# A minibinder against a Kitasatospora DUF11 domain-containing protein

Target sequence: MSRESVRNTLVAAGAVMALAASAGAPSAAGLRATAAPVSDLRVERSDPAAAPPGGTTTVHASVSNGGPDRTASGFTVLVVLPPGVEAEGPFFPASCQVFPAAEPAGGEQVRCDFPAGLPPQRSATALVPLRLGPHVPAPGTLTGGRVQVTGPDDPDPSDNRRPFEIPVSAVS

Starting binder: MERIEVPLEESDGITATVVLEDDPSRPAVSQIWVNDLYFEFEPVPLRRGRFRVAIARDGDVRERRLTIEDAIALLKEVASR

In silico complex, binder last:
């Protein structure tokens, strides 16, 4: 399903020289646009609620903007699920799409796109409902999950990822 | 109406144009931040002129069904806050 987004137009005092990566790369040392927007995306730590084998729970994949500015670009929230679970919508935002595991022993991936404009000191949360396999060990813990954010406003993805675990409750 | 452009001016002077696509046969979700609220507008299948609207702040998500007219009015009201 294709998504349509509306681009906010920011009116900044003084010229904002958004990364004018002209062809041929601006290599002039020291050239810097004044008043460029600054934002800082961070993944919040959260484990989903426990569920029994065959049961459901929801990953709340939250990304906050430390600011001081609104995000100037769209960003993607990636949820990597532990092996042994299956993403099972409906998802929020509607842009979320499920992809197969990136690695043979890994879990499914859910990628959710958000548009530019996340205000400072606010968060964007993707909601990823899932179902545990009927034969996952119980009680126990499913490991290997993580949430990460990527986008031009935070180019270092190593600071923008957090693991999560899914507690597996006893079968009653 | 297949494509509706909604110009907005937020109270801090920031301007934006929201595009709502009213085509039930080709569902397209429009996403926008207006002030501190995140909005999604998805055409209701087989119901021209109606949207499923998700409104979120900090992960608190609420959904409503609105006509196009009410969706535009909501966007403008929130922008003016």
């Amino acid at each position: 399903m294709s998504r349509e987004s509306v681009r906010n137009t920011l009116v900044a005092a003084g010229a904002v020289m958004a990364l004018a990566a002209s062809a041929g790369a601006p290599s002039a040392a020291g050239l810097r646009a004044t008043a460029a927007p600054v934002s800082d995306l961070r993944v919040e730590r959260s484990d989903p609620a426990a569920a029994p084998p065959g049961g459901t729970t929801t990953v709340h994949a939250s990304v906050s903007n430390g600011g001081p500015d609104r995000t100037a670009s769209g960003f993607t929230v990636l949820v990597v699920l532990p092996p042994g679970v299956e993403a099972e919508g409906p998802f929020f935002p509607a842009s979320c799409q499920v992809f197969p595991a990136a690695e043979p022993a890994g879990g499914e991936q859910v990628r959710c796109d958000f548009p530019a404009g996340l205000p400072p000191q606010r968060s964007a949360t993707a909601l990823v409902p899932l179902r545990l396999g009927p034969h996952v060990p119980a009680p126990g813990t499913l490991t290997g999950g993580r949430v990460q954010v990527t986008g031009p406003d935070d180019p270092d993805p190593s600071d923008n990822r957090r693991p999560f675990e899914i507690p597996v409750s006893a079968v009653s | 109406m297949e494509r509706i452009e909604v110009p907005l001016e937020e109270s801090d002077g920031i301007t934006a144009t929201v595009v709502l696509e009213d085509d039930p046969s080709r569902p397209a979700v429009s996403q926008i931040w207006v002030n501190d609220l995140y909005f999604e507008f998805e055409p209701v299948p087989l119901r021209r002129g109606r949207f499923r609207v998700a409104i979120a702040r900090d992960g608190d998500v609420r959904e409503r069904r609105l006509t196009i007219e009410d969706a535009i009015a909501l966007l403008k009201e929130v922008a003016s806050r």

All structures and binding outcomes here were computed, and none was measured.

## The binder's loops and the target's arginines

With A28F/V29Y in the binder, the complex was predicted to be about as stable as before. Loop residue V29 had rested against target A94; tyrosine also reached target S95 and hydrogen-bonded to its backbone, while position 28 stayed uninvolved. The pose shifted without benefit, and the starting design remained the incumbent.

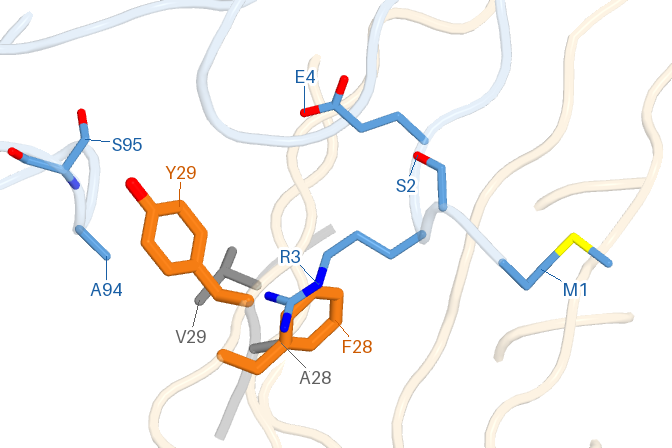
V29Y and A28F near target A94 and S95, with old side chains gray, new ones orange and target residues blue. Dashes in these pictures mark polar contacts in a single prediction; the discussion ignores those that don't recur across predictions.

Mutant A28R/D36P came out as likely far looser, with no reliable pose. A28 had made no lasting contact, but loop residue D36 had lain against target R122 in a salt bridge. Proline removes that charge and constrains the backbone, either of which could have mattered.

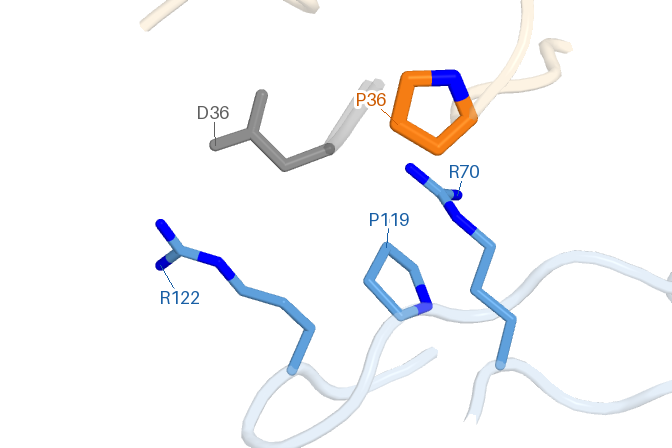
D36P overlaid on the incumbent's pose, with target R70, P119 and R122.

Judged against the incumbent, N35D/D58T had a far weaker predicted hold and could not be placed with confidence. In the binder's loops, N35 had made a backbone hydrogen bond to target R70, and D58 had paired with target R122 and bonded to the S123 backbone. Threonine cannot form that salt bridge, and a new acid at 35 evidently did not compensate.

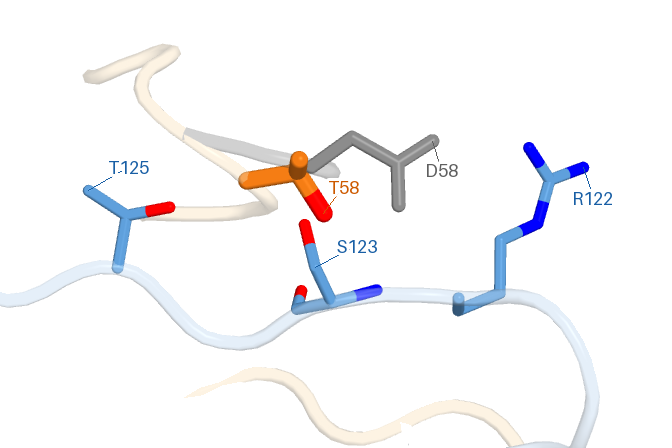
D58T overlaid on the incumbent's pose, with target R122, S123 and T125.

The binder bearing E21S/R57E was expected to stick about as well as the incumbent, and was not kept. Position 21 lay outside the interface. On strand 5, glutamate replaced a like-charge encounter with target R122 by a salt bridge, and the pose moved. Perhaps binder D36 and D58 already satisfied that arginine.

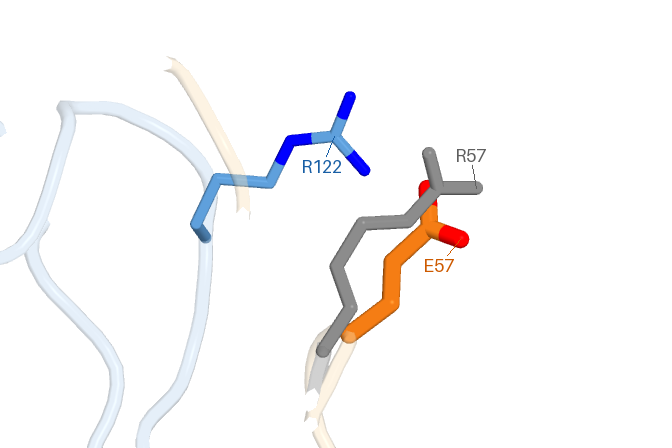
R57E beside target R122.

## The sheet facing target R70, F92 and P115

Introducing I14Y/E40V raised predicted binding greatly, and this mutant became the incumbent. On strand 2, I14 had only grazed target R70, whereas tyrosine packed against it, as aromatic rings often do with arginine. On strand 4, valine kept the glutamate's contacts with target F92 and P93 but gave up those with A94, including a backbone hydrogen bond. A nonpolar side chain plausibly suited that greasy patch better, though the two substitutions were not separated. In the shifted pose, binder V29 met target S95.

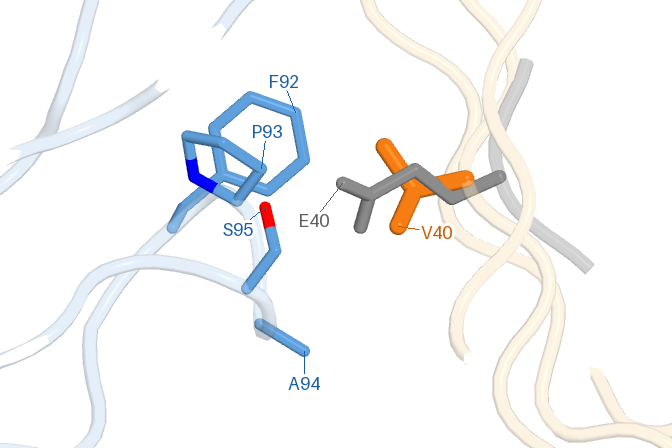
E40V with target F92, P93, A94 and S95.

With N35A/E42V added, the modelled complex was more stable again, and both substitutions were carried forward. Position 35 only brushed target R70 and P119, before and after, as strand 4 position 42 did target A94. The pose shifted, but these contacts did not explain the gain.

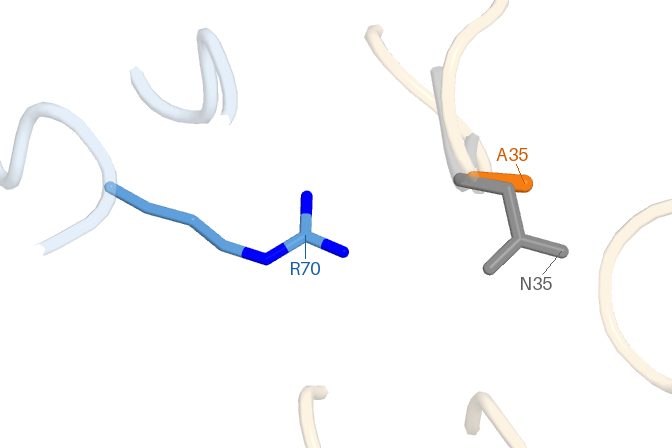
N35A near target R70, with the old binder overlaid on the new pose.

Mutant Q31S/I32V was likely on par with the incumbent, which stayed. On strand 3, serine still touched target P115 but lacked the glutamine's hydrogen bond to the target D113 backbone. Position 32 remained at the fringe of P115. That bond therefore looked dispensable, at least in the adjusted pose.

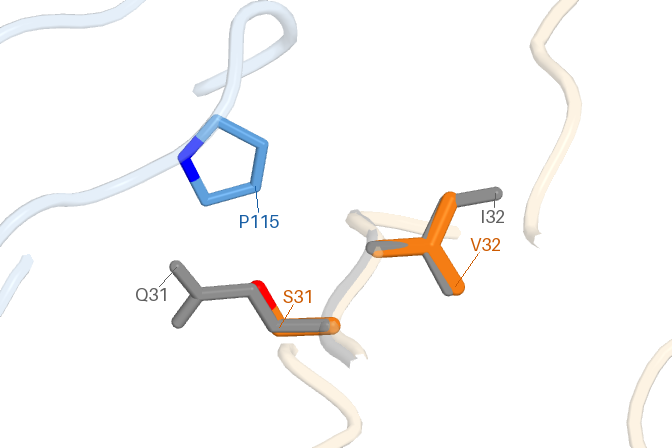
Q31S and I32V near target P115, with the old binder overlaid on the new pose.

Against the incumbent, the computed grip of Y38L/I72V was far looser, and no convincing pose emerged. Y38, on strand 4, had spanned target F92, P93, F114 and P115, while I72 sat in the helix, outside the interface. Leucine probably could not replace a broad ring among those aromatics and prolines, although an effect of I72V on the fold was not excluded.

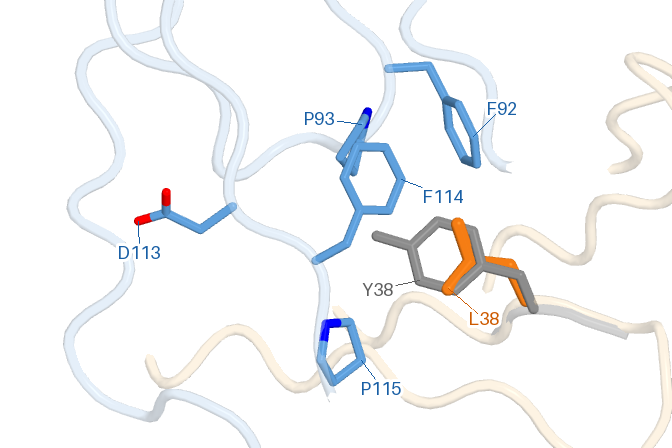
Y38L overlaid on the incumbent's pose, with target F92, P93, F114 and P115.

The binder bearing E10I/A28F was predicted to stick far worse. On strand 1, E10 had formed a salt bridge with target R70, which isoleucine hardly reached. The pose shifted and binder Q31 gained a hydrogen bond to target S95. Since F28 again made no lasting contact and had been tolerated alongside V29Y, the lost charge pair was the likelier cause.

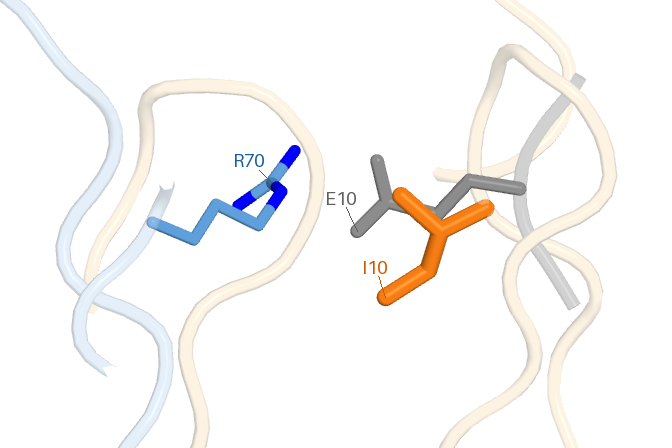
E10I beside target R70.

## Around target F92 and the binder's periphery

Introducing I4V/A54W lowered predicted binding. Position 4 made no regular target contact. On strand 5, tryptophan lay against target F92 as alanine had, but binder V29 lost target S95 and binder V40 lost target P93. The bulky ring may have propped the surfaces apart.

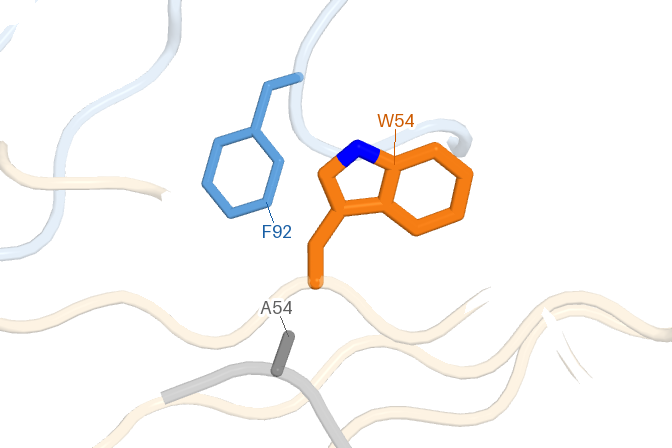
A54W against target F92.

With A16M/A54L, the complex was expected to be far less stable, and its pose was unresolved. A16, on strand 2, had not engaged the target. A second enlargement at 54 again suggested little room beside target F92, but leucine is smaller than tryptophan and this mutant fared worse, so size at 54 was probably not the whole story.

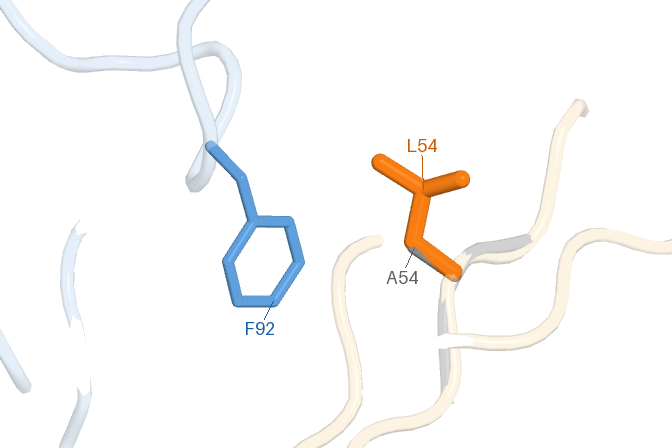
A54L overlaid on the incumbent's pose, with target F92.

Mutant T17W/E21L was likely far looser too, with no dependable pose. Neither strand 2 residue had held a target contact, so the interface offered no explanation. The new hydrophobic side chains might have disturbed the binder's own sheet.

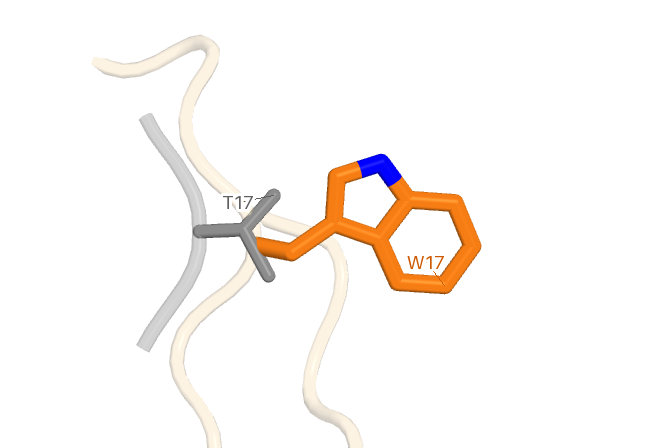
T17W overlaid on the incumbent's pose, with no target residue near enough to draw.

Relative to the incumbent, V29Q/I32F had a much weaker modelled hold. Glutamine still met target S95, and phenylalanine, like isoleucine, only skimmed target P115. The pose moved, however, and binder Y38 and V40 both lost target P93. Because tyrosine had been tolerated at 29, added bulk at 32 was a reasonable but unproven suspect.

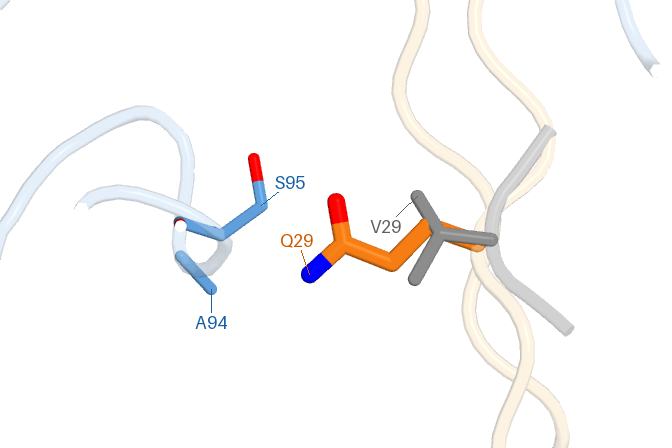
V29Q near target A94 and S95, with the old binder overlaid on the new pose.

## The contacts with target R122 and R70

The binder bearing A56V/R57F was computed to stick far worse, and found no trustworthy pose. On strand 5, A56 had touched target F92, and R57 had sat near target R122. Position 57 had accepted glutamate, so arginine itself seemed unnecessary. Valine crowding F92, or an aromatic ring in a polar spot, could have been responsible.

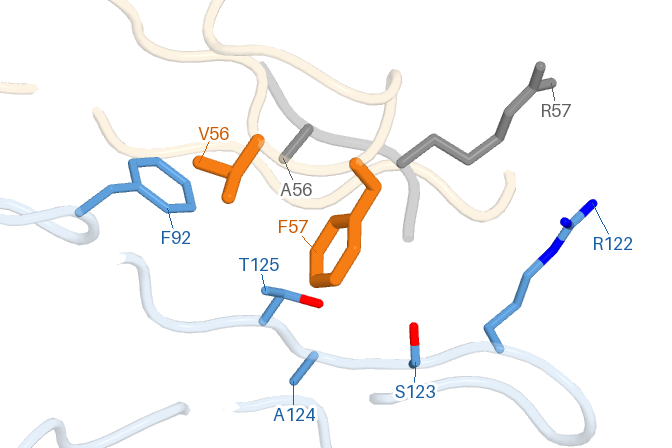
R57F and A56V overlaid on the incumbent's pose, with target F92 and R122 through T125.

Introducing A35E/D58H cut predicted binding sharply and left the pose uncertain. A35 had been marginal to target R70 and P119, whereas D58 had made a salt bridge to target R122 and hydrogen bonds to S123, including its backbone. Histidine would supply no negative charge. As with N35D/D58T, though, losing D58 was confounded with gaining an acid at 35.

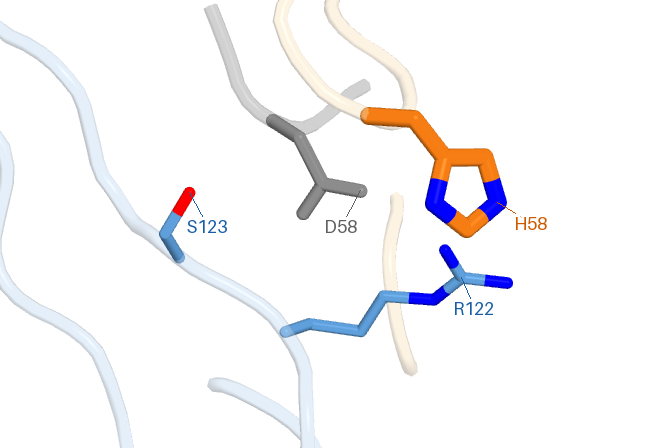
D58H overlaid on the incumbent's pose, with target R122 and S123.

With E10A/D58A, the modelled complex was far less stable and had no well-defined pose. The substitutions removed the acids paired with target R70 and R122 respectively, along with the side chain that bonded to target S123. This agreed with the earlier losses at both positions without apportioning the damage.

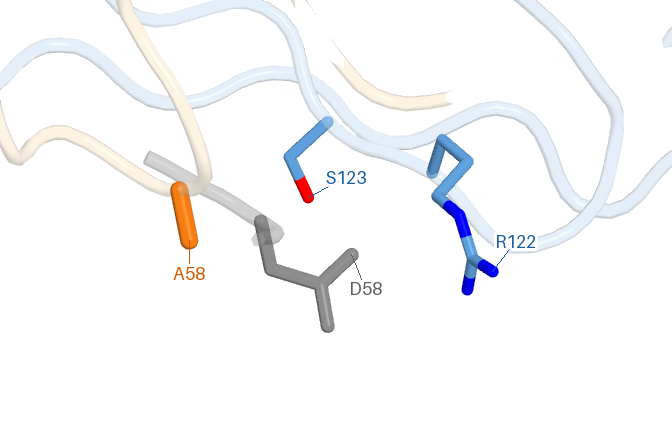
D58A with target R122 and S123.

Mutant D36I/V61G came out as likely far looser, again without a credible pose. Isoleucine could not reproduce the D36 salt bridge to target R122. Glycine removed the strand 6 side chain that had touched target F92, and is also a poor strand former. Either substitution might have sufficed.

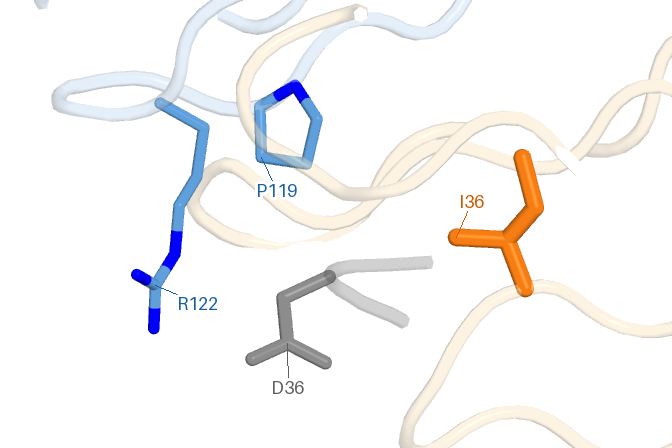
D36I overlaid on the incumbent's pose, with target P119 and R122.

Judged against the incumbent, Y14A/A28I had a looser predicted hold. Alanine lost the tyrosine's packing on target R70, and position 28 remained out of contact. Binder A35 picked up a backbone hydrogen bond to R70 in the shifted pose, apparently too little to compensate. This supported a share for Y14 in the earlier gain.

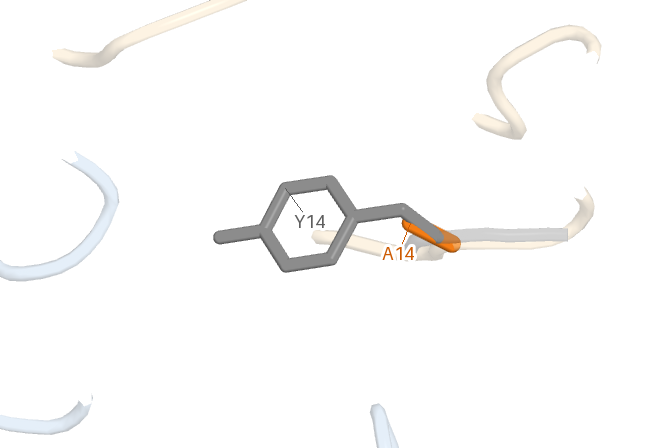
Y14A with the old binder overlaid on the new pose, and no target residue near enough to draw.

## What this target wants

The best design carried I14Y/N35A/E40V/E42V. It was predicted to bind far better than the start, with a confidently modelled interface.

Final binder: MERIEVPLEESDGYTATVVLEDDPSRPAVSQIWVADLYFVFVPVPLRRGRFRVAIARDGDVRERRLTIEDAIALLKEVASR

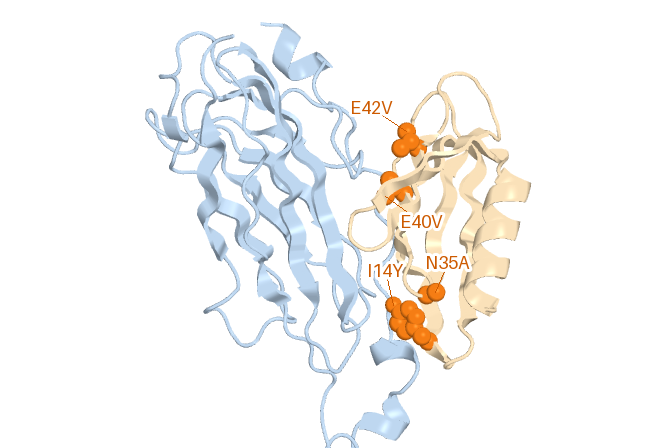
The final complex, with the target pale blue, the binder pale orange and side chains that differ from the start as orange spheres.

The predictions favored a nonpolar sheet face flanked by acids. Binder Y38 covered target F92, P93, F114 and P115, with V40 alongside and compact A54, A56 and V61 against F92. Binder W33, never varied, hydrogen-bonded to the target P115 backbone and packed against P115, G117, L118, P119 and A124. Target R70 was best served by an acid at binder position 10 and an aromatic ring at 14, and target R122 by aspartates at 36 and 58, the latter also bonding to target S123.

Alanine at binder position 35 and valine at 42 were favored together, for unclear reasons, while extra polar contacts from 29 or 57 brought no predicted gain. Bearing in mind that substitutions always came in pairs, the models argued against removing the acids at 10, 36 or 58, trimming Y14 or Y38, enlarging 54 or 56, and adding bulky hydrophobic residues to strand positions that hardly meet the target.